# Substitutions in a minibinder against DNA polymerase III subunit chi

The target was DNA polymerase III subunit chi from Alphaproteobacteria.

Target sequence: MSLATEIAFYHLTKWPLERALPKLLERALAQNLKVVVRVPDTSRLTALNQTLWTYDPGSFLPHGDAGDGNSKHQPVYLTTGSEVPNEATLLILTDGTDSDDIGRFTRCFDIFEGDERSVVNAEKRWALRSAAGYSQTYWQQAVDGRWEKMSKV

Starting binder sequence: NDIREYVENQAKKAAKYIVENGKDDYIEYLIERAEEIIEFILRLLGADADKKELARVAKRALRKYARKYRKIEARERRRQ

This is the structural model for those sequences.
């Protein structure tokens, strides 16, 4: 049985999340997508929220979390919870976060870092979602920073 | 009202975090690009509003809050 949501696993091998996430968000906003980003804890959320304001002077990524207010207007909403106040169609999972509501979205990015534990845990998520019937792709960052689609069995 | 409030709030947050991270030069860059940024925001929100008026709101807020947070930052440095 195939579910409609398309899941893409993004394996960070060259850049940390703080560098890669802003670039993925730029591409999503250029396509007029609204995004919810799920983060494992408030310390991580605060750091990412700040990074999105300061990573590049030539870029502007409108975003916020619950404390910032105006949640329904945020094209990028960051949370440690499961709320979707901005009617996002793209779900981004970070640092091994998981979700029971992936099927409510058109697309899901599962972004994980390249340390051994993170890779093993991502493989477990892949297997569970494959068994659940999700269509999944796997992307790995090349030496030059570009994303390469990989064959996965 | 709610788009103007959103723009003002985003400008306040941008100024806060940019100044707190010692990146004051980014404020002038944002002011120079204000109309471009507002046009982008309006497209993302699917809204039809006066771009030039909202850009003026954004610029005013950026200047106001950058000055506020610079004063706070200067006080913090003196305590070190």
């Amino acid at each position: 049985m195939s579910l409609a949501t398309e899941i893409a696993f993004y394996h960070l091998t060259k850049w940390p999340l703080e560098r890669a996430l802003p670039k993925l968000l730029e591409r999503a906003l250029a396509q007029n997508l609204k995004v919810v980003v799920r983060v494992p804890d408030t310390s991580r959320l605060t750091a990412l929220n700040q990074t999105l304001w300061t990573y590049d002077p030539g870029s502007f990524l409108p975003h916020g979390d619950a404390g910032d207010g105006n949640s329904k207007h945020q094209p990028v909403y960051l949370t440690t919870g499961s709320e979707v106040p901005n009617e996002a169609t793209l779900l981004i999972l970070t640092d091994g976060t998981d979700s029971d509501d992936i099927g409510r979205f058109t697309r899901c990015f599962d972004i994980f870092e390249g340390d051994e534990r993170s890779v093993v845990n991502a493989e477990k998520r892949w297997a569970l979602r494959s068994a659940a019937g999700y269509s999944q792709t796997y992307w790995q960052q090349a030496v030059d920073g570009r994303w390469e689609k990989m064959s996965k069995v | 009202n709610d788009i103007r409030e959103y723009v003002e709030n985003q400008a306040k947050k941008a100024a806060k975090y940019i100044v707190e991270n010692g990146k004051d030069d980014y404020i002038e860059y944002l002011i120079e690009r204000a109309e471009e940024i507002i046009e982008f925001i309006l497209r993302l929100l699917g809204a039809d509003a006066d771009k030039k008026e909202l850009a003026r709101v954004a610029k005013r807020a950026l200047r106001k809050y950058a000055r506020k947070y610079r004063k706070i930052e200067a006080r913090e440095r003196r305590r070190q």

All structures and outcomes described here were computed, and none rests on a binding measurement.

## Round 1: tyrosine 6 to glutamine

Tyrosine 6, in the binder's first helix, was changed to glutamine. The tyrosine lay against target Asn70, His73 and Gln74 and hydrogen-bonded to Gln74. The variant was far inferior by the score, and the starting design remained the current lead. No reliable binding pose emerged. Glutamine can form hydrogen bonds, but probably could not replace the ring's broad packing surface.

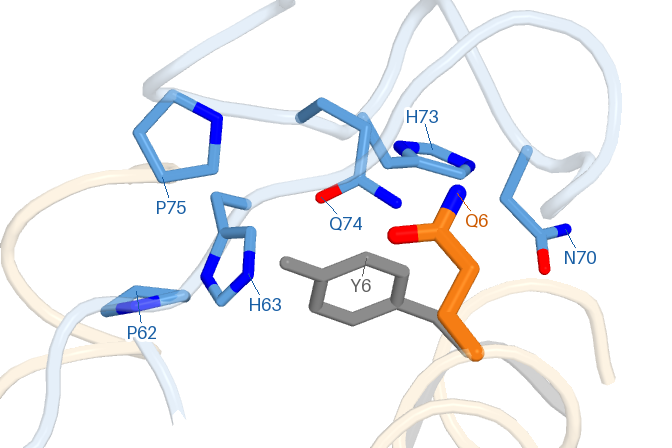
Tyrosine 6 (gray) to glutamine (orange), overlaid on the earlier pose, with target residues including Asn70, His73 and Gln74 in blue. In every panel, a dashed line is a polar contact in that particular model; the text counts only contacts that most of the models share.

## Round 2: tyrosine 6 to asparagine, arginine 43 to glutamine

The same tyrosine became asparagine, while arginine 43, which grazed target Asn32 from the second helix, became glutamine. The pair was predicted to be very harmful and was dropped. The binder could not be placed with confidence. Loss of the ring was the likelier cause, given round 1, although the two effects were not separated.

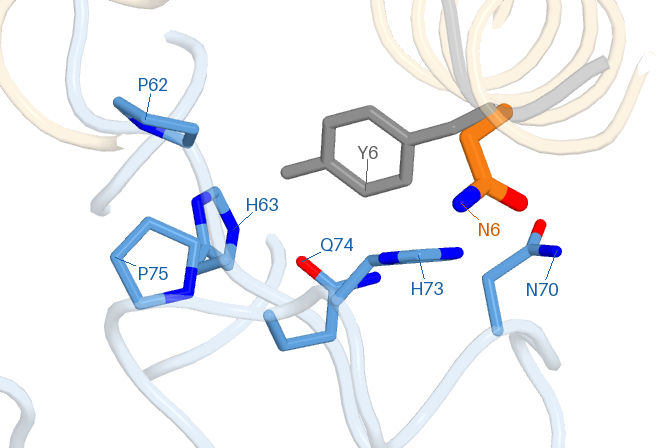
Tyrosine 6 to asparagine, overlaid on the earlier pose beside target Asn70, His73 and Gln74.

## Round 3: lysine 13 to glutamate, leucine 45 to tyrosine

Lysine 13 in the first helix was changed to glutamate, and leucine 45 in the second to tyrosine. The lysine contacted target Trp53, formed a salt bridge with Asp68 and hydrogen-bonded to the His63 backbone; the leucine rested on target His73. The combination was predicted to destabilize the complex severely and was discarded. Its pose was uncertain. Glutamate may have repelled Asp68, though the bulkier tyrosine could also have contributed.

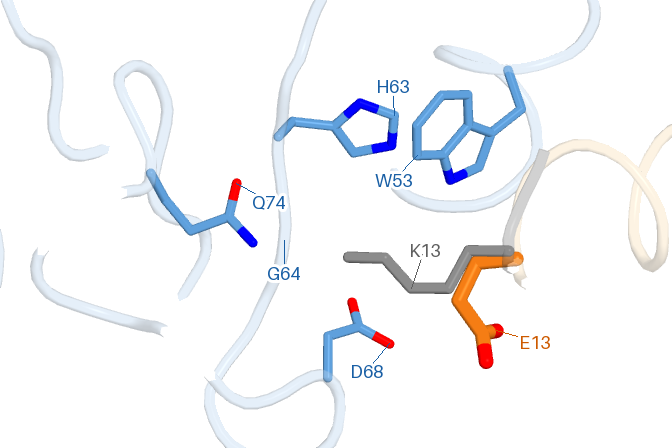
Lysine 13 to glutamate, overlaid on the earlier pose beside target Trp53, His63 and Asp68.

## Round 4: glutamate 5 to isoleucine

Glutamate 5, a first-helix residue in marginal contact with target Asn70, was changed to isoleucine. The substitution was predicted to be harmless but offered no gain and was not kept. Isoleucine made no consistent target contact, and binder Asn9 lost its hydrogen bond to Asn70, suggesting that these peripheral interactions mattered little.

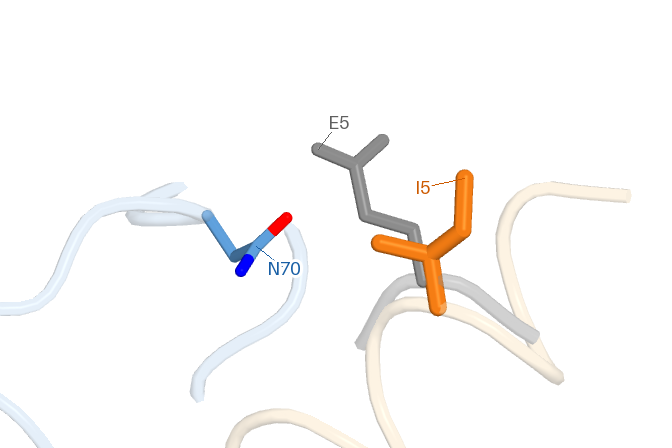
Glutamate 5 to isoleucine beside target Asn70.

## Round 5: lysine 23 to threonine

In the second helix, lysine 23 was changed to threonine. It had touched target Thr54 and hydrogen-bonded to that residue's backbone. This was expected to reduce affinity, so the current lead stood. The variant had no dependable pose. Threonine is shorter and, being beta-branched, less suited to a helix, either of which might explain the decline.

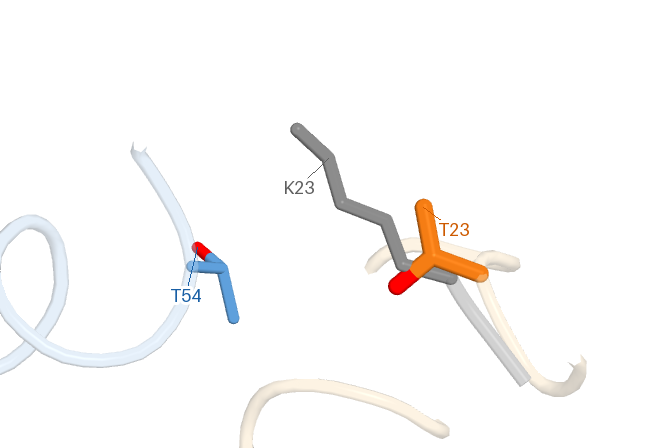
Lysine 23 to threonine beside target Thr54.

## Round 6: arginine 43 to lysine, leucine 44 to arginine

Two second-helix neighbors were changed, arginine 43 to lysine and leucine 44 to arginine. The former only brushed target Asn32, whereas the latter sat against target Leu29 and Pro75. By the score the variant was greatly inferior, and it was set aside. No convincing pose was found, plausibly because a charged side chain now faced a nonpolar patch, although position 43 may have played a part.

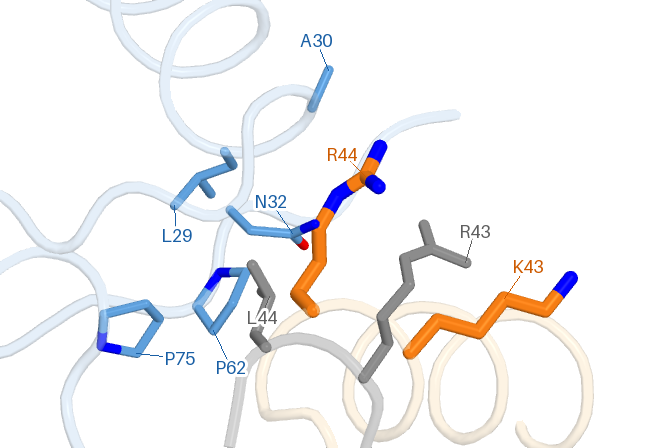
Leucine 44 to arginine and arginine 43 to lysine near target Leu29, Asn32 and Pro75.

## Round 7: isoleucine 18 to methionine

Isoleucine 18, which lightly touched target Trp53 and Thr54 from the first helix, was changed to methionine. The substitution was predicted to stabilize the complex greatly, and the variant became the current lead.

Met18 made the same faint contacts. Meanwhile, binder Gln10 lost hydrogen bonds to target His63 and Gln74, and binder Lys23 lost its bond to target Thr54. The contacts therefore did not explain the gain. Flexible, unbranched methionine may have suited the helix or the binder's internal packing better.

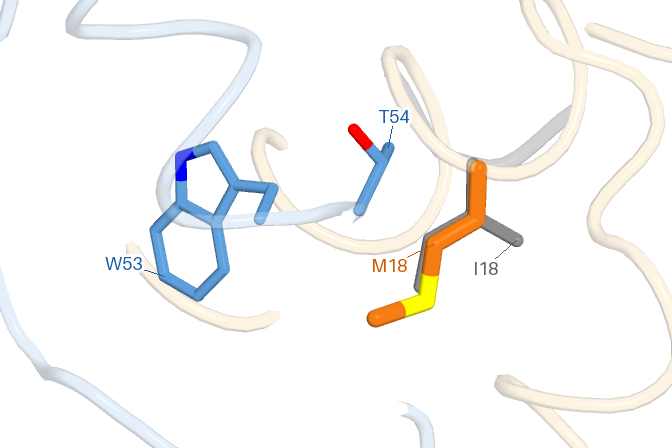
Isoleucine 18 to methionine beside target Trp53 and Thr54.

## Round 8: tyrosine 6 to tryptophan

Tyrosine 6, still against target Asn70, His73 and Gln74, was changed to tryptophan. A large reduction in affinity was expected, and tyrosine was retained.

Tryptophan preserved those contacts and the Gln74 hydrogen bond, and also reached target Pro62 and Pro75. Elsewhere, binder Leu30, Ile41 and Leu44 gained contacts, while Lys13 lost its packing against target Asp68, and Phe40 against target Pro62. The larger ring may have shifted the binder into a poorer fit. With rounds 1 and 2, this suggested a site matched to tyrosine's size and shape.

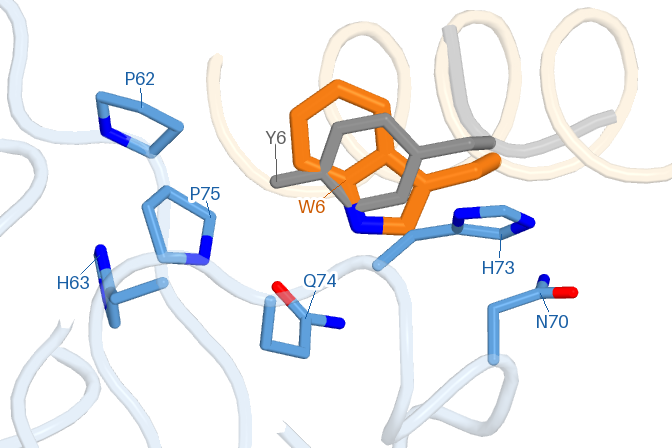
Tyrosine 6 to tryptophan among target Pro62, Asn70, His73, Gln74 and Pro75.

## Round 9: lysine 13 to glutamine

Lysine 13, which lay against target Trp53 and Asp68 and formed a salt bridge with the latter, was changed to glutamine. This was expected to enhance affinity and joined Met18 in the current lead. Gln13 touched both residues without the salt bridge. Surface ion pairs often yield little once the cost of shedding water is paid, so a neutral polar side chain may have filled the space more cheaply, without the repulsion suspected for glutamate.

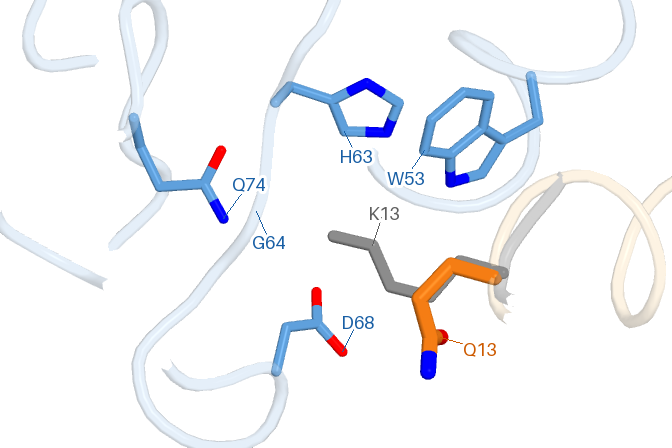
Lysine 13 to glutamine near target Trp53 and Asp68.

## Round 10: tyrosine 17 to phenylalanine

Tyrosine 17, packed against target Gln50 and Trp53 from the first helix, was changed to phenylalanine. Removing the hydroxyl was predicted to be harmful, and the current lead was unchanged. The ring kept both contacts, and binder Gln13 gained a hydrogen bond to target Asp68, so the contacts offered no explanation. A large, wholly nonpolar ring may have been less suitable beside polar Gln50.

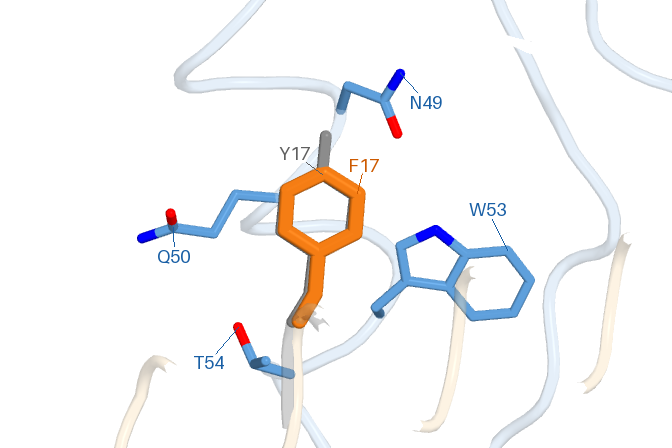
Tyrosine 17 to phenylalanine near target Gln50 and Trp53.

## Round 11: tyrosine 17 to alanine, alanine 58 to leucine

The same tyrosine was changed to alanine, together with alanine 58 to leucine, at a third-helix position lacking steady target contact. The variant was superior by the score, and both substitutions entered the current lead.

Ala17 touched only target Trp53, and Leu58 grazed target Phe60. Binder Gln10 gained packing against Phe60, as did binder Tyr29 and Leu30 against target Gly58. Binder Asn21 lost packing against target Gln50 and Thr54, and binder Asp2 against target His73. The binder appeared to settle toward the loop bearing Gly58 and Phe60, but neither substitution could be credited alone.

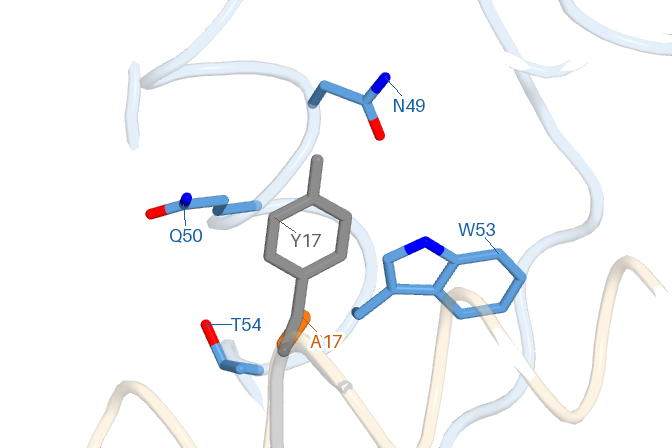
Tyrosine 17 to alanine near target Gln50 and Trp53.

## Round 12: isoleucine 41 to lysine

Isoleucine 41, which met target Phe60 from the second helix, was changed to lysine. Strong destabilization of the complex was predicted, and the substitution was rejected. The binder's placement became unreliable, probably because a charge had replaced a hydrophobic partner of the phenyl ring.

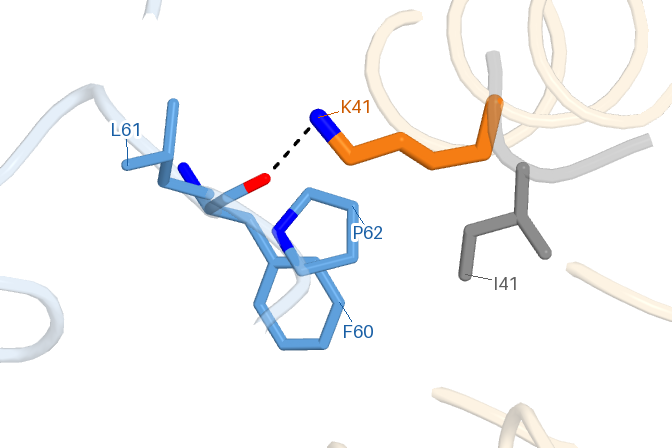
Isoleucine 41 to lysine near target Phe60, Leu61 and Pro62.

## Round 13: lysine 12 to arginine, isoleucine 31 to leucine

Lysine 12 in the first helix became arginine, and isoleucine 31 in the second became leucine. Neither had consistently touched the target. The variant was about level with the current lead by the score and was not adopted. Arg12 just reached target Asp68, Leu31 made no steady contact, and binder Leu58 now packed against target Phe60. Both substitutions were conservative and outside the main interface, which probably explained the tolerance.

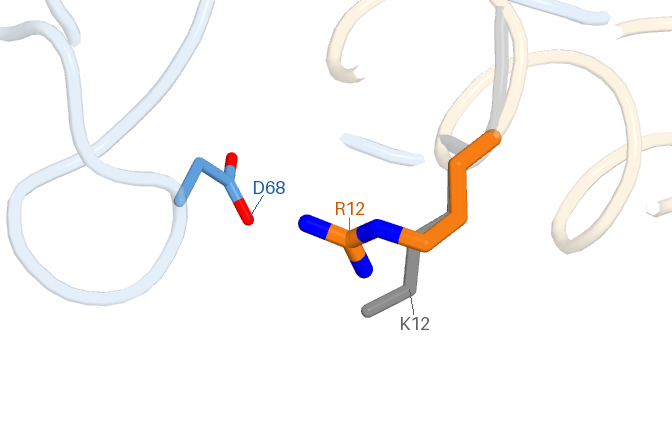
Lysine 12 to arginine beside target Asp68.

## Round 14: alanine 14 to aspartate, leucine 44 to alanine

Alanine 14, against target Trp53, was changed to aspartate, and leucine 44, against target Leu29, Pro62 and Pro75, to alanine. Together they were expected to reduce affinity sharply, and neither was kept. No trustworthy pose resulted. Crowding a charge against the tryptophan, removing the leucine's nonpolar packing, or both could have been responsible.

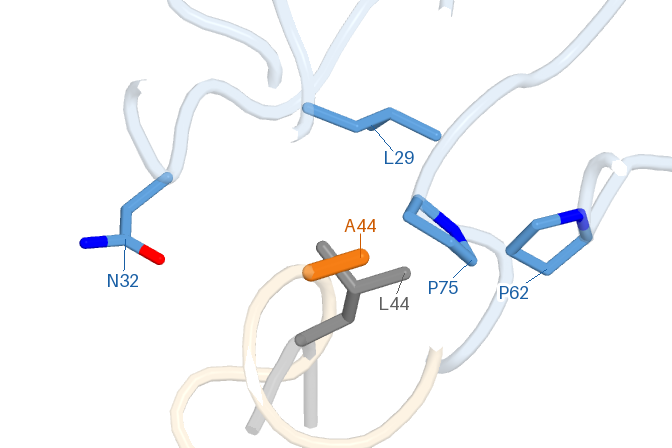
Leucine 44 to alanine near target Leu29, Pro62 and Pro75.

## Round 15: leucine 45 to arginine

Leucine 45, resting on target His73, was changed to arginine. The exchange was predicted to be harmless, without displacing the current lead. Arginine maintained the contact, perhaps through its aliphatic stem while its charge stayed in solvent.

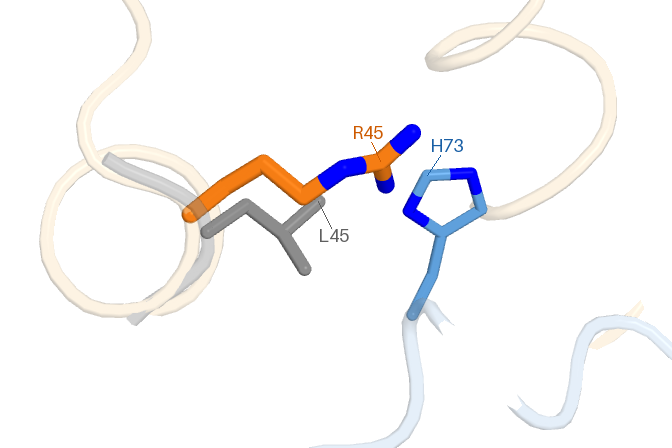
Leucine 45 to arginine beside target His73.

## Round 16: phenylalanine 40 to leucine, glutamate 76 to arginine

Phenylalanine 40, which contacted target Leu29 and Pro62, became leucine, and glutamate 76, off the interface in the third helix, became arginine. Little change in affinity was expected, and the current lead was retained. Leu40 touched only Pro62, and Arg76 stayed off the interface. Binder Arg43 gained a hydrogen bond to target Asn32, while binder Gln10 lost packing against target Phe60. A smaller hydrophobic residue seemed adequate at position 40, at least in this pairing.

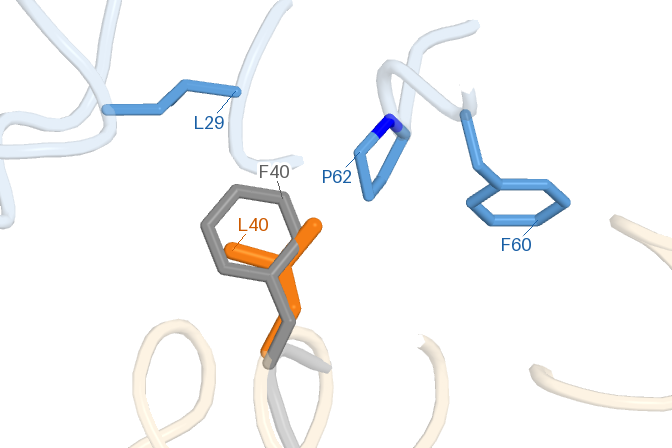
Phenylalanine 40 to leucine near target Leu29, Phe60 and Pro62.

## Final design and target preferences

The best design, from round 11, was far superior to the start by the score and had a confidently predicted interface. It carried lysine 13 to glutamine, tyrosine 17 to alanine, isoleucine 18 to methionine and alanine 58 to leucine.

Final binder sequence: NDIREYVENQAKQAAKAMVENGKDDYIEYLIERAEEIIEFILRLLGADADKKELARVLKRALRKYARKYRKIEARERRRQ

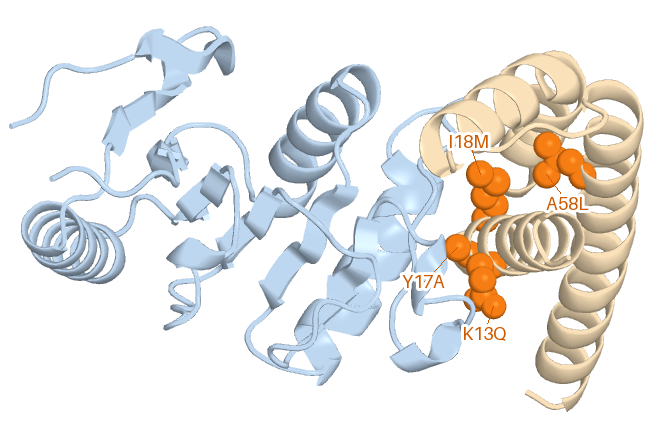
The final complex, with the target pale blue, the binder pale orange and side chains that differ from the start as orange spheres.

On the binder's first helix, the predictions favored tyrosine at position 6 against target Asn70, His73 and Gln74, with Gln10, Gln13, Ala14 and Ala17 gathered around target Trp53. Neutral glutamine was preferred to lysine at 13, and methionine to isoleucine at 18 despite its scant target contact. Alanine at 17 was supported only in combination with Leu58.

On the second helix, the favored models placed Tyr26, Tyr29, Leu30 and Arg33 along the target stretch from Thr54 to Phe60. Hydrophobic side chains at binder positions 37, 40, 41 and 44 covered the patch formed by target Leu29, Phe60, Pro62 and Pro75. Leucine appeared acceptable at 40, and arginine at 45.

The predictions disfavored smaller amides or tryptophan at binder position 6, phenylalanine at 17, threonine at 23 and lysine at 41. Acidic residues at 13 or 14, and arginine or alanine at 44, also appeared best avoided, although that evidence came only from paired substitutions.